Mutating a minibinder against bacterial L-dopachrome isomerase

Target, L-dopachrome isomerase: MPYLKIQTNLPLTKKAERNVLKNASALVAAELEKPEEFVMVAIQPDTPMLFSGSDDPVAFLELKSVGLPGRKTKRLSQALCALIKDHLGVPEERVYVKFIDVNRGMWGWKGGTF

Starting binder: SSEELEEDFREEMADVIITYLVLLERLMRRAPGMSPEEVRKKARRYYEFFLSRARSAYRRFREKLREARARR

Structure prediction before any mutation:
Amino acid sequence: MPYLKIQTNLPLTKKAERNVLKNASALVAAELEKPEEFVMVAIQPDTPMLFSGSDDPVAFLELKSVGLPGRKTKRLSQALCALIKDHLGVPEERVYVKFIDVNRGMWGWKGGTF
Amino acid sequence: SSEELEEDFREEMADVIITYLVLLERLMRRAPGMSPEEVRKKARRYYEFFLSRARSAYRRFREKLREARARR
């Protein structure tokens, strides 16, 4: 039950957005060993952002999931940074990734929780 | 098919170029309020960003072609 949100200051075409979403969804499913049918990904391009006082290309990622143990975050950070560099061209040093492990009872779906 | 892979690559390169041109257009609009050195530095950063993204797209395209040909 992962949710990945990608924010960037880059202006992207609709096709570039769809391409990033598709590859990010597959990556999250593979890395968390969860069915892709439970993965949600969103992208928010063209967002005013500064990092280190600079508006050069930058990205902020937030990955929330039920069952996101701390032992996986280093590998996830590496994989997500590589995805962003490979598909958006943002240097890895200008990418932050925030991880949030969510208890089952705090994640709703189909009118219930997990 | 290799034809589908080639079309996907051309479309991705167009996307890379469009993003770069939008960034340059925005830089030129604000350039009168910037020093010439700052304008040149930003333009150089956008060009490096464009190259990085373009090289990644080409690398991925070549890898997909190689994999498709190896499977035949």

All structures and outcomes below were computed, and none was tested experimentally.

1. I18→R + T19→E + F49→M gave much lower predicted affinity than the starting design, which remained the incumbent. Binder R18 only grazed target T13, where isoleucine had packed. E19 hydrogen-bonded to target T13 but gave up threonine's hold on target P11. M49 kept phenylalanine's partners, target L10, P57 and G89, so the new charges on the first helix may have been the greater burden.

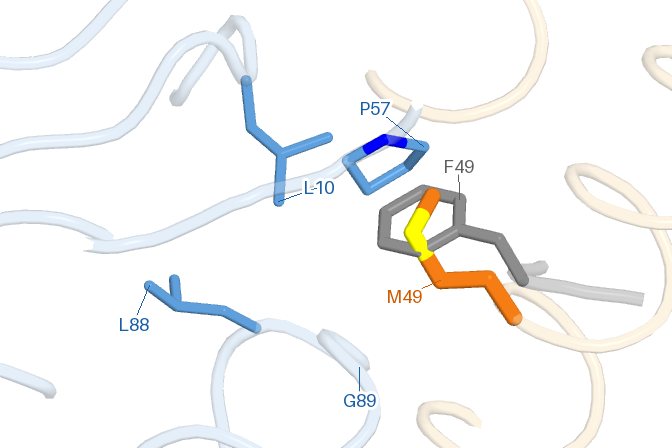
F49→M beside target L10, P57, L88 and G89, with the old side chain gray, the new one orange and target residues blue. The close-ups each come from a single predicted structure, whose polar contacts are dashed; the text goes by what most predictions agree on, which may be fewer bonds.

2. R30→M + R45→H + R53→H caused a large predicted loss. The model could not place this mutant reliably, leaving its contacts unknown. Binder R30 and R45 had formed salt bridges with target D55 and D56, and R53 had hydrogen-bonded to the backbone of target H87. Methionine and mostly neutral histidine would offer the aspartates little charge pairing.

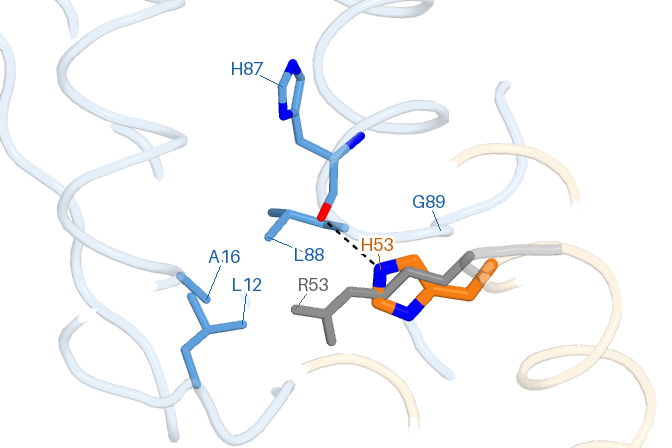
R53→H near target H87, L88 and G89.

3. With E12→V + L23→K + R45→Y + S56→Y, predicted affinity decreased sharply, and no dependable binding mode emerged. Binder L23 had packed against target P11, a nonpolar ring that lysine's charge may suit poorly. Tyrosines also replaced the arginine paired with target D56 and the small serine against target D86.

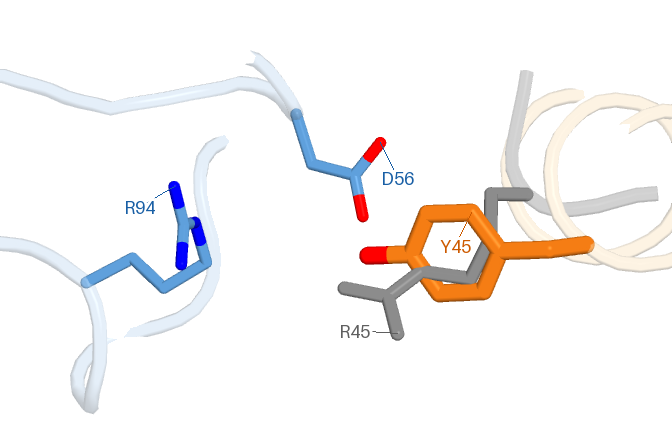
R45→Y near target D56 and R94.

4. Predicted affinity was far lower for E11→L + R30→L + R60→K. Its placement was uncertain. The leucines removed the charges that had paired binder E11 with target K15 and binder R30 with target D55, a plausible cost. K60 preserved the positive charge that had faced target D86, though with a shorter reach.

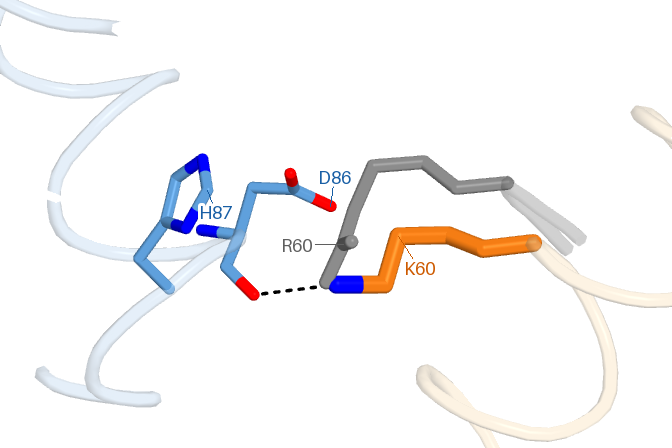
R60→K near target D86 and H87.

5. E12→D + D15→I + K42→R + R45→A brought a large predicted loss. Binder D15 had hydrogen-bonded to target T13, which an isoleucine side chain cannot do. Beside target D55 and D56, R42 conserved a positive charge while A45 removed one. Without a credible docked structure, these effects could not be separated.

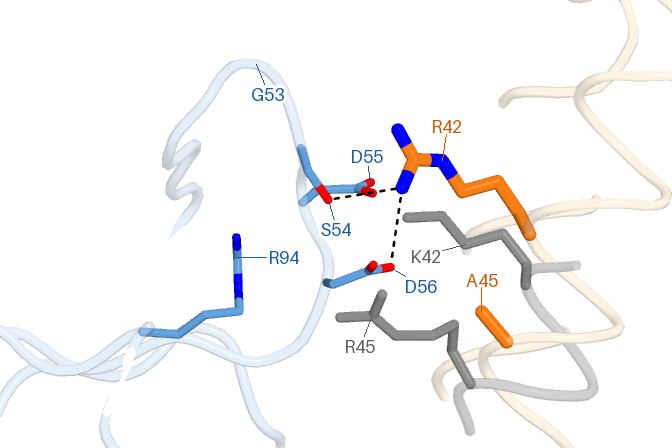
K42→R + R45→A near target S54, D55 and D56.

6. D15→Q + R26→G + R30→Y decreased predicted affinity greatly and left the binding mode unresolved. Binder R26 had both packed on target P11 and paired with target D46. Glycine can do neither and tends to destabilize helices. Y30 removed the charge facing target D55, and Q15 lengthened the side chain at target T13.

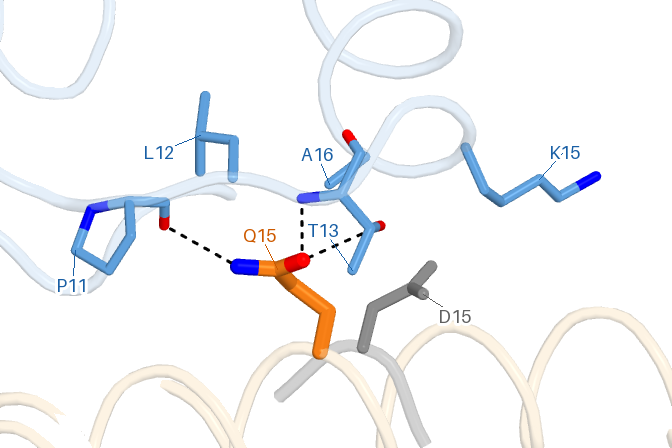
D15→Q near target T13, K15 and A16.

7. E12→N + D15→S + T19→I + R53→I increased predicted affinity and became the incumbent. Binder N12 hydrogen-bonded to target N19, which glutamate had hardly reached. S15 kept the bond to target T13 and added packing on target K15, which also gained a salt bridge from binder D8. I19 packed on target P11 and L12, and I53 on target L88 and G89, each giving up a hydrogen bond to the target backbone. Compact hydrophobic side chains probably suited these nonpolar surfaces, though no mutation was tested alone.

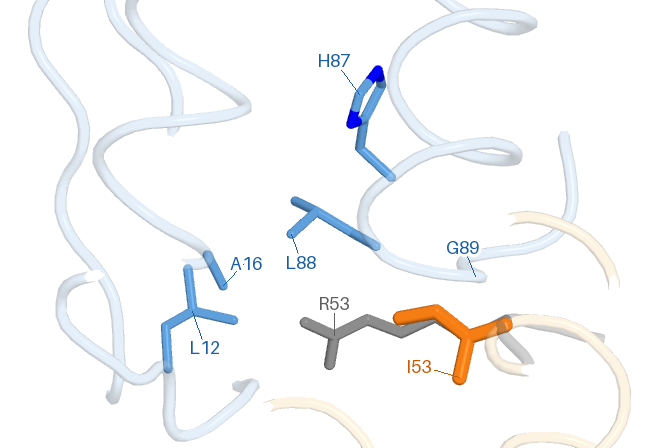
R53→I near target H87, L88 and G89.

8. N12→P + S15→A + R30→N + R59→K had much lower predicted affinity than the new incumbent and could not be docked with confidence. Binder P12 and A15 lacked the groups that had hydrogen-bonded to target N19 and T13, and proline may have distorted the first helix. N30 dropped the charge facing target D55, whereas K59 kept the one facing target D86.

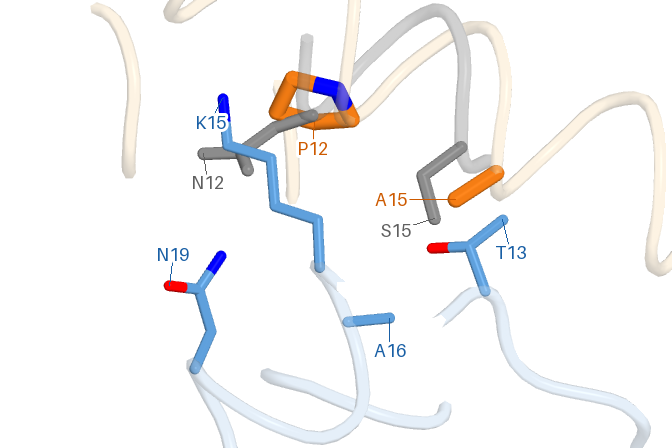
S15→A + N12→P near target T13, K15 and N19.

9. A large predicted loss followed I19→W + I53→F + S56→N. Binder W19 packed on target L10 and P11 but left L12, while F53 left target L88 for D86 and H87. N56 only brushed target K85 and D86, and binder F49 lost target L10 and G89. The aromatic rings may have been too bulky to sit where the isoleucines had.

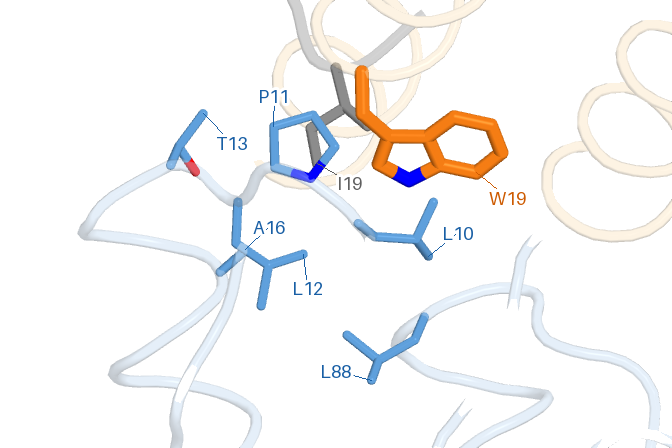
I19→W near target L10, P11 and L12.

10. R45→S + F49→V + S52→N gave a predicted gain and was carried forward as the incumbent. Binder V49 reached target L10, P57 and G89 with less bulk than phenylalanine. Where serine had made no lasting contact, N52 packed on target K85 and G89 and hydrogen-bonded to the G89 backbone. Binder Y46 and E48 gained packing on target P57 and P91, although E48 also neared the like-charged target E93. A closer fit of the second helix may have outweighed losing R45's salt bridge to target D56, I19's contact with target P11 and R60's hydrogen bond to the target D86 backbone.

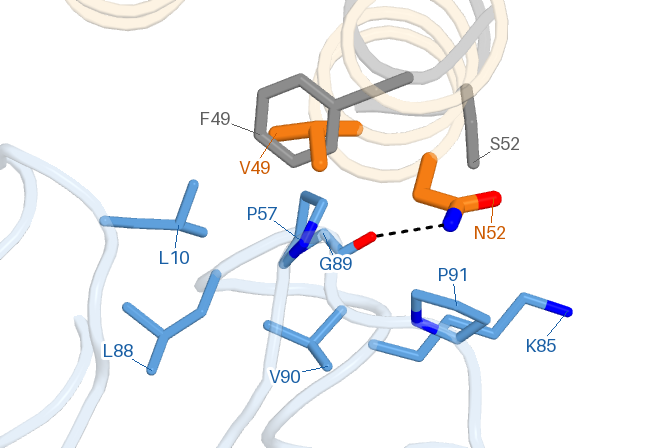
F49→V + S52→N near target L10, P57, K85 and G89.

11. Predicted affinity fell steeply with N52→S + I53→F + S56→H + R60→N. Binder S52 lost asparagine's contacts with target K85 and G89, and F53 slipped off target H87 and L88. H56 hydrogen-bonded to target D86, while position 60 remained marginal. The first helix also lost polar contacts with target K15 and N19, suggesting that the whole binder had shifted.

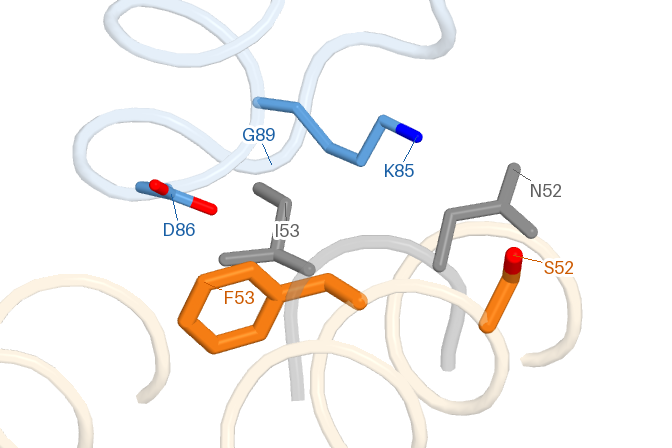
I53→F + N52→S near target K85, D86 and G89, with the old binder superimposed on the new pose.

12. For D8→Y + V22→W + R26→N + I53→W, predicted affinity was much lower. No trustworthy complex was obtained. The mutations removed the binder's charges at positions 8 and 26, which had paired with target K15 and D46. Tryptophans may also have crowded target P11 and the H87–G89 stretch, where valine and isoleucine had fitted.

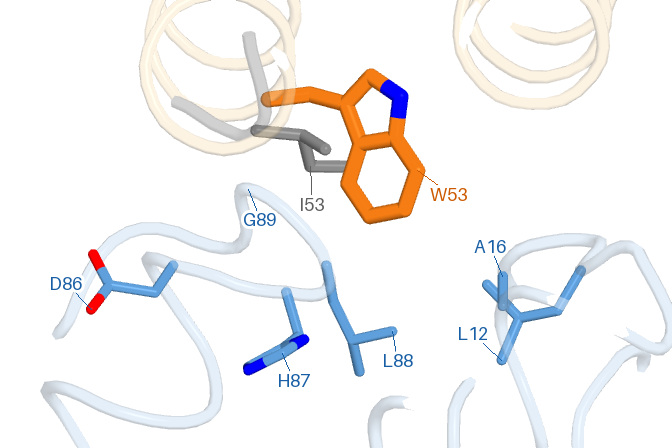
I53→W near target H87, L88 and G89.

13. I18→W + R26→Y + S56→N produced a large predicted loss. Binder W18 still packed on target T13, and N56 added a hydrogen bond to the target D86 backbone. Y26, however, kept neither of arginine's contacts with target P11 and D46, the most evident cost. Binder V49 also lost its packing on target L10.

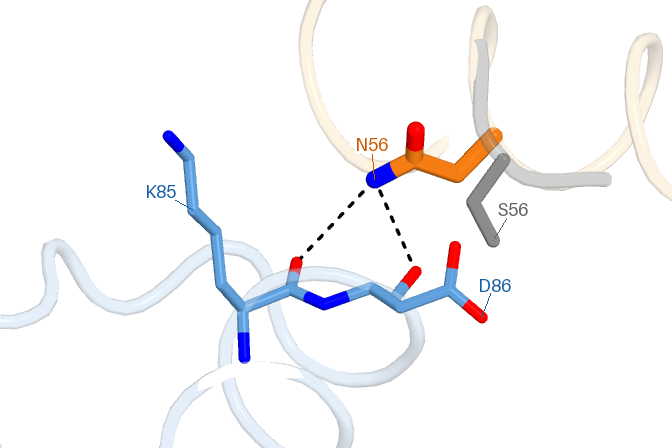
S56→N near target K85 and D86.

14. D8→K + S15→N + L23→F + R59→M lowered predicted affinity substantially, with no reliable orientation on the target. Binder K8 would be expected to repel target K15, which aspartate had attracted, and M59 could not keep arginine's salt bridge to target D86. N15 and F23 added bulk where the binder had met target T13 and L10–P11.

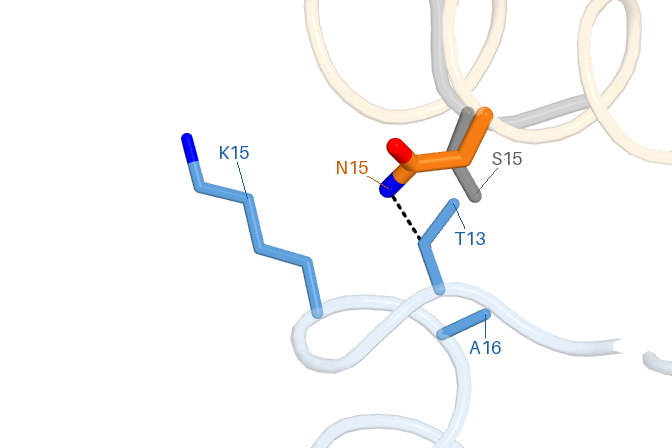
S15→N near target T13, K15 and A16.

15. K42→L + Y46→E + E48→R decreased predicted affinity by a wide margin. Binder L42 lost the salt bridges to target D55 and D56, and E46 and R48 no longer packed on target P57 and P91. Reversing the charge near target E93 might have seemed helpful, but arginine found no steady partner. Making the binder less positive beside the target's aspartates probably hurt.

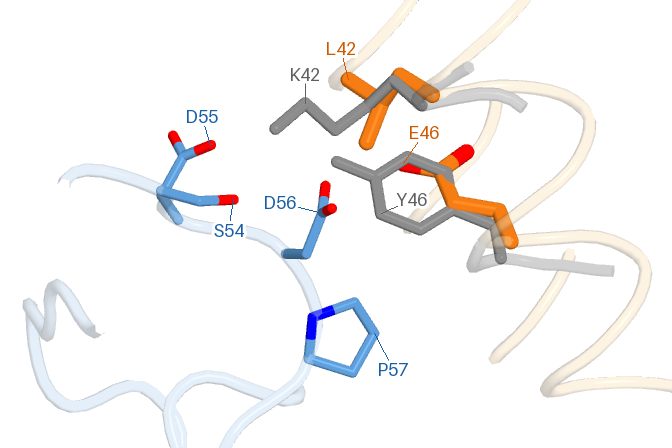
K42→L + Y46→E near target D55, D56 and P57.

16. Predicted affinity dropped markedly for E11→F + I19→K + S45→D. The mutant's position on the target was uncertain. Binder F11 removed a partner for target K15, K19 put a charge where isoleucine had packed on target L12 and T13, and D45 brought a negative charge toward target D56. Any of these could have contributed.

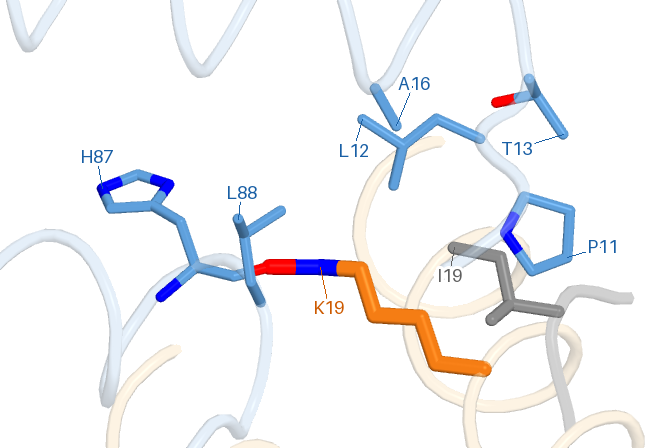
I19→K near target L12, T13 and L88.

17. D8→N + E11→Y + R26→N + N52→D resulted in a large predicted loss and no convincing complex. It neutralized binder D8 and E11, which had paired with target K15, and R26, which had paired with target D46. Aspartate at binder position 52 also lacked the amide that had presumably donated the hydrogen bond to the target G89 backbone.

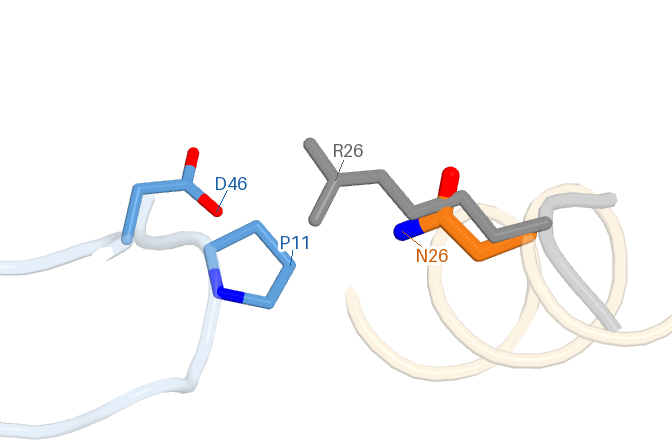
R26→N near target P11 and D46, with the mutant superimposed on the earlier design's pose.

18. E11→W + I19→Y + K42→N + R60→M showed far lower predicted affinity. Binder W11 lost hold of target K15, N42 gave up the salt bridges to target D55 and D56, and M60 stayed peripheral. Y19 hydrogen-bonded to the target P11 backbone, and binder K41 picked up target D56. These additions apparently could not offset the losses, which extended to the polar contacts of binder D8, N12 and S15.

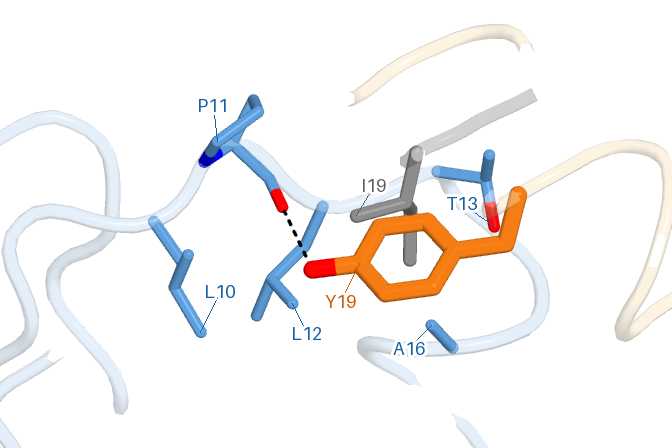
I19→Y near target P11, L12 and T13.

19. With N12→H + L23→K + R30→H, predicted affinity decreased greatly, and the model settled on no clear binding mode. Binder K23 introduced a charge where leucine had covered target L10 and P11. The histidines replaced the asparagine bonded to target N19 and the arginine paired with target D55, probably weakening both interactions.

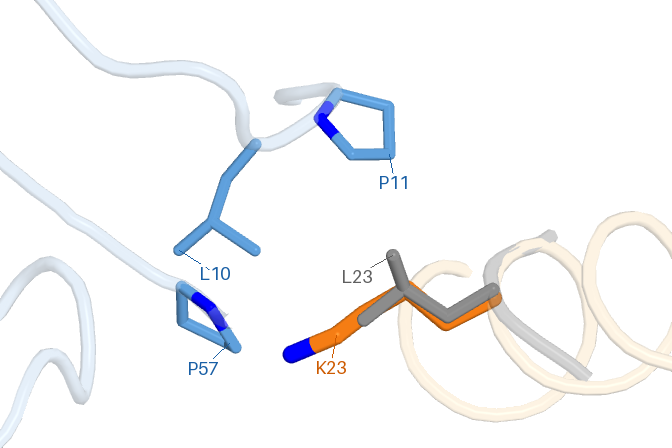
L23→K near target L10, P11 and P57, with the mutant superimposed on the earlier design's pose.

The best design was mutant 10, carrying E12→N + D15→S + T19→I + R45→S + F49→V + S52→N + R53→I. Its interface was modelled with confidence, and its predicted affinity was much higher than the starting design's.

Final binder: SSEELEEDFRENMASVIIIYLVLLERLMRRAPGMSPEEVRKKARSYYEVFLNIARSAYRRFREKLREARARR

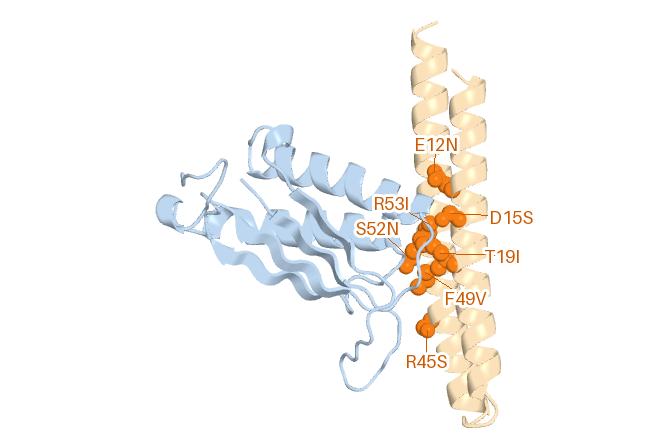
The final complex, with the target pale blue, the binder pale orange and side chains that differ from the start as orange spheres.

Because mutations always came in groups, the preferences of single positions are inferred. The predictions favor a compact hydrophobic center: binder I18, I19, V22 and L23 along target L10–T13, V49 against target L10, P57 and G89, and I53 against target H87–G89, with Y46 on target P57. They favor small, neutral hydrogen-bonding residues nearby: binder N12 for target N19, S15 for target T13 and N52 for the target G89 backbone.

Around these, the predictions favor complementary charges: binder D8 and E11 for target K15, R26 for target D46, R30 and K42 for target D55 and D56, and R59 for target D86. The salt bridge from binder R45 could be given up. They disfavor removing the other charges, placing charged residues at binder positions 19 or 23, and putting aromatic rings at 19 or 53.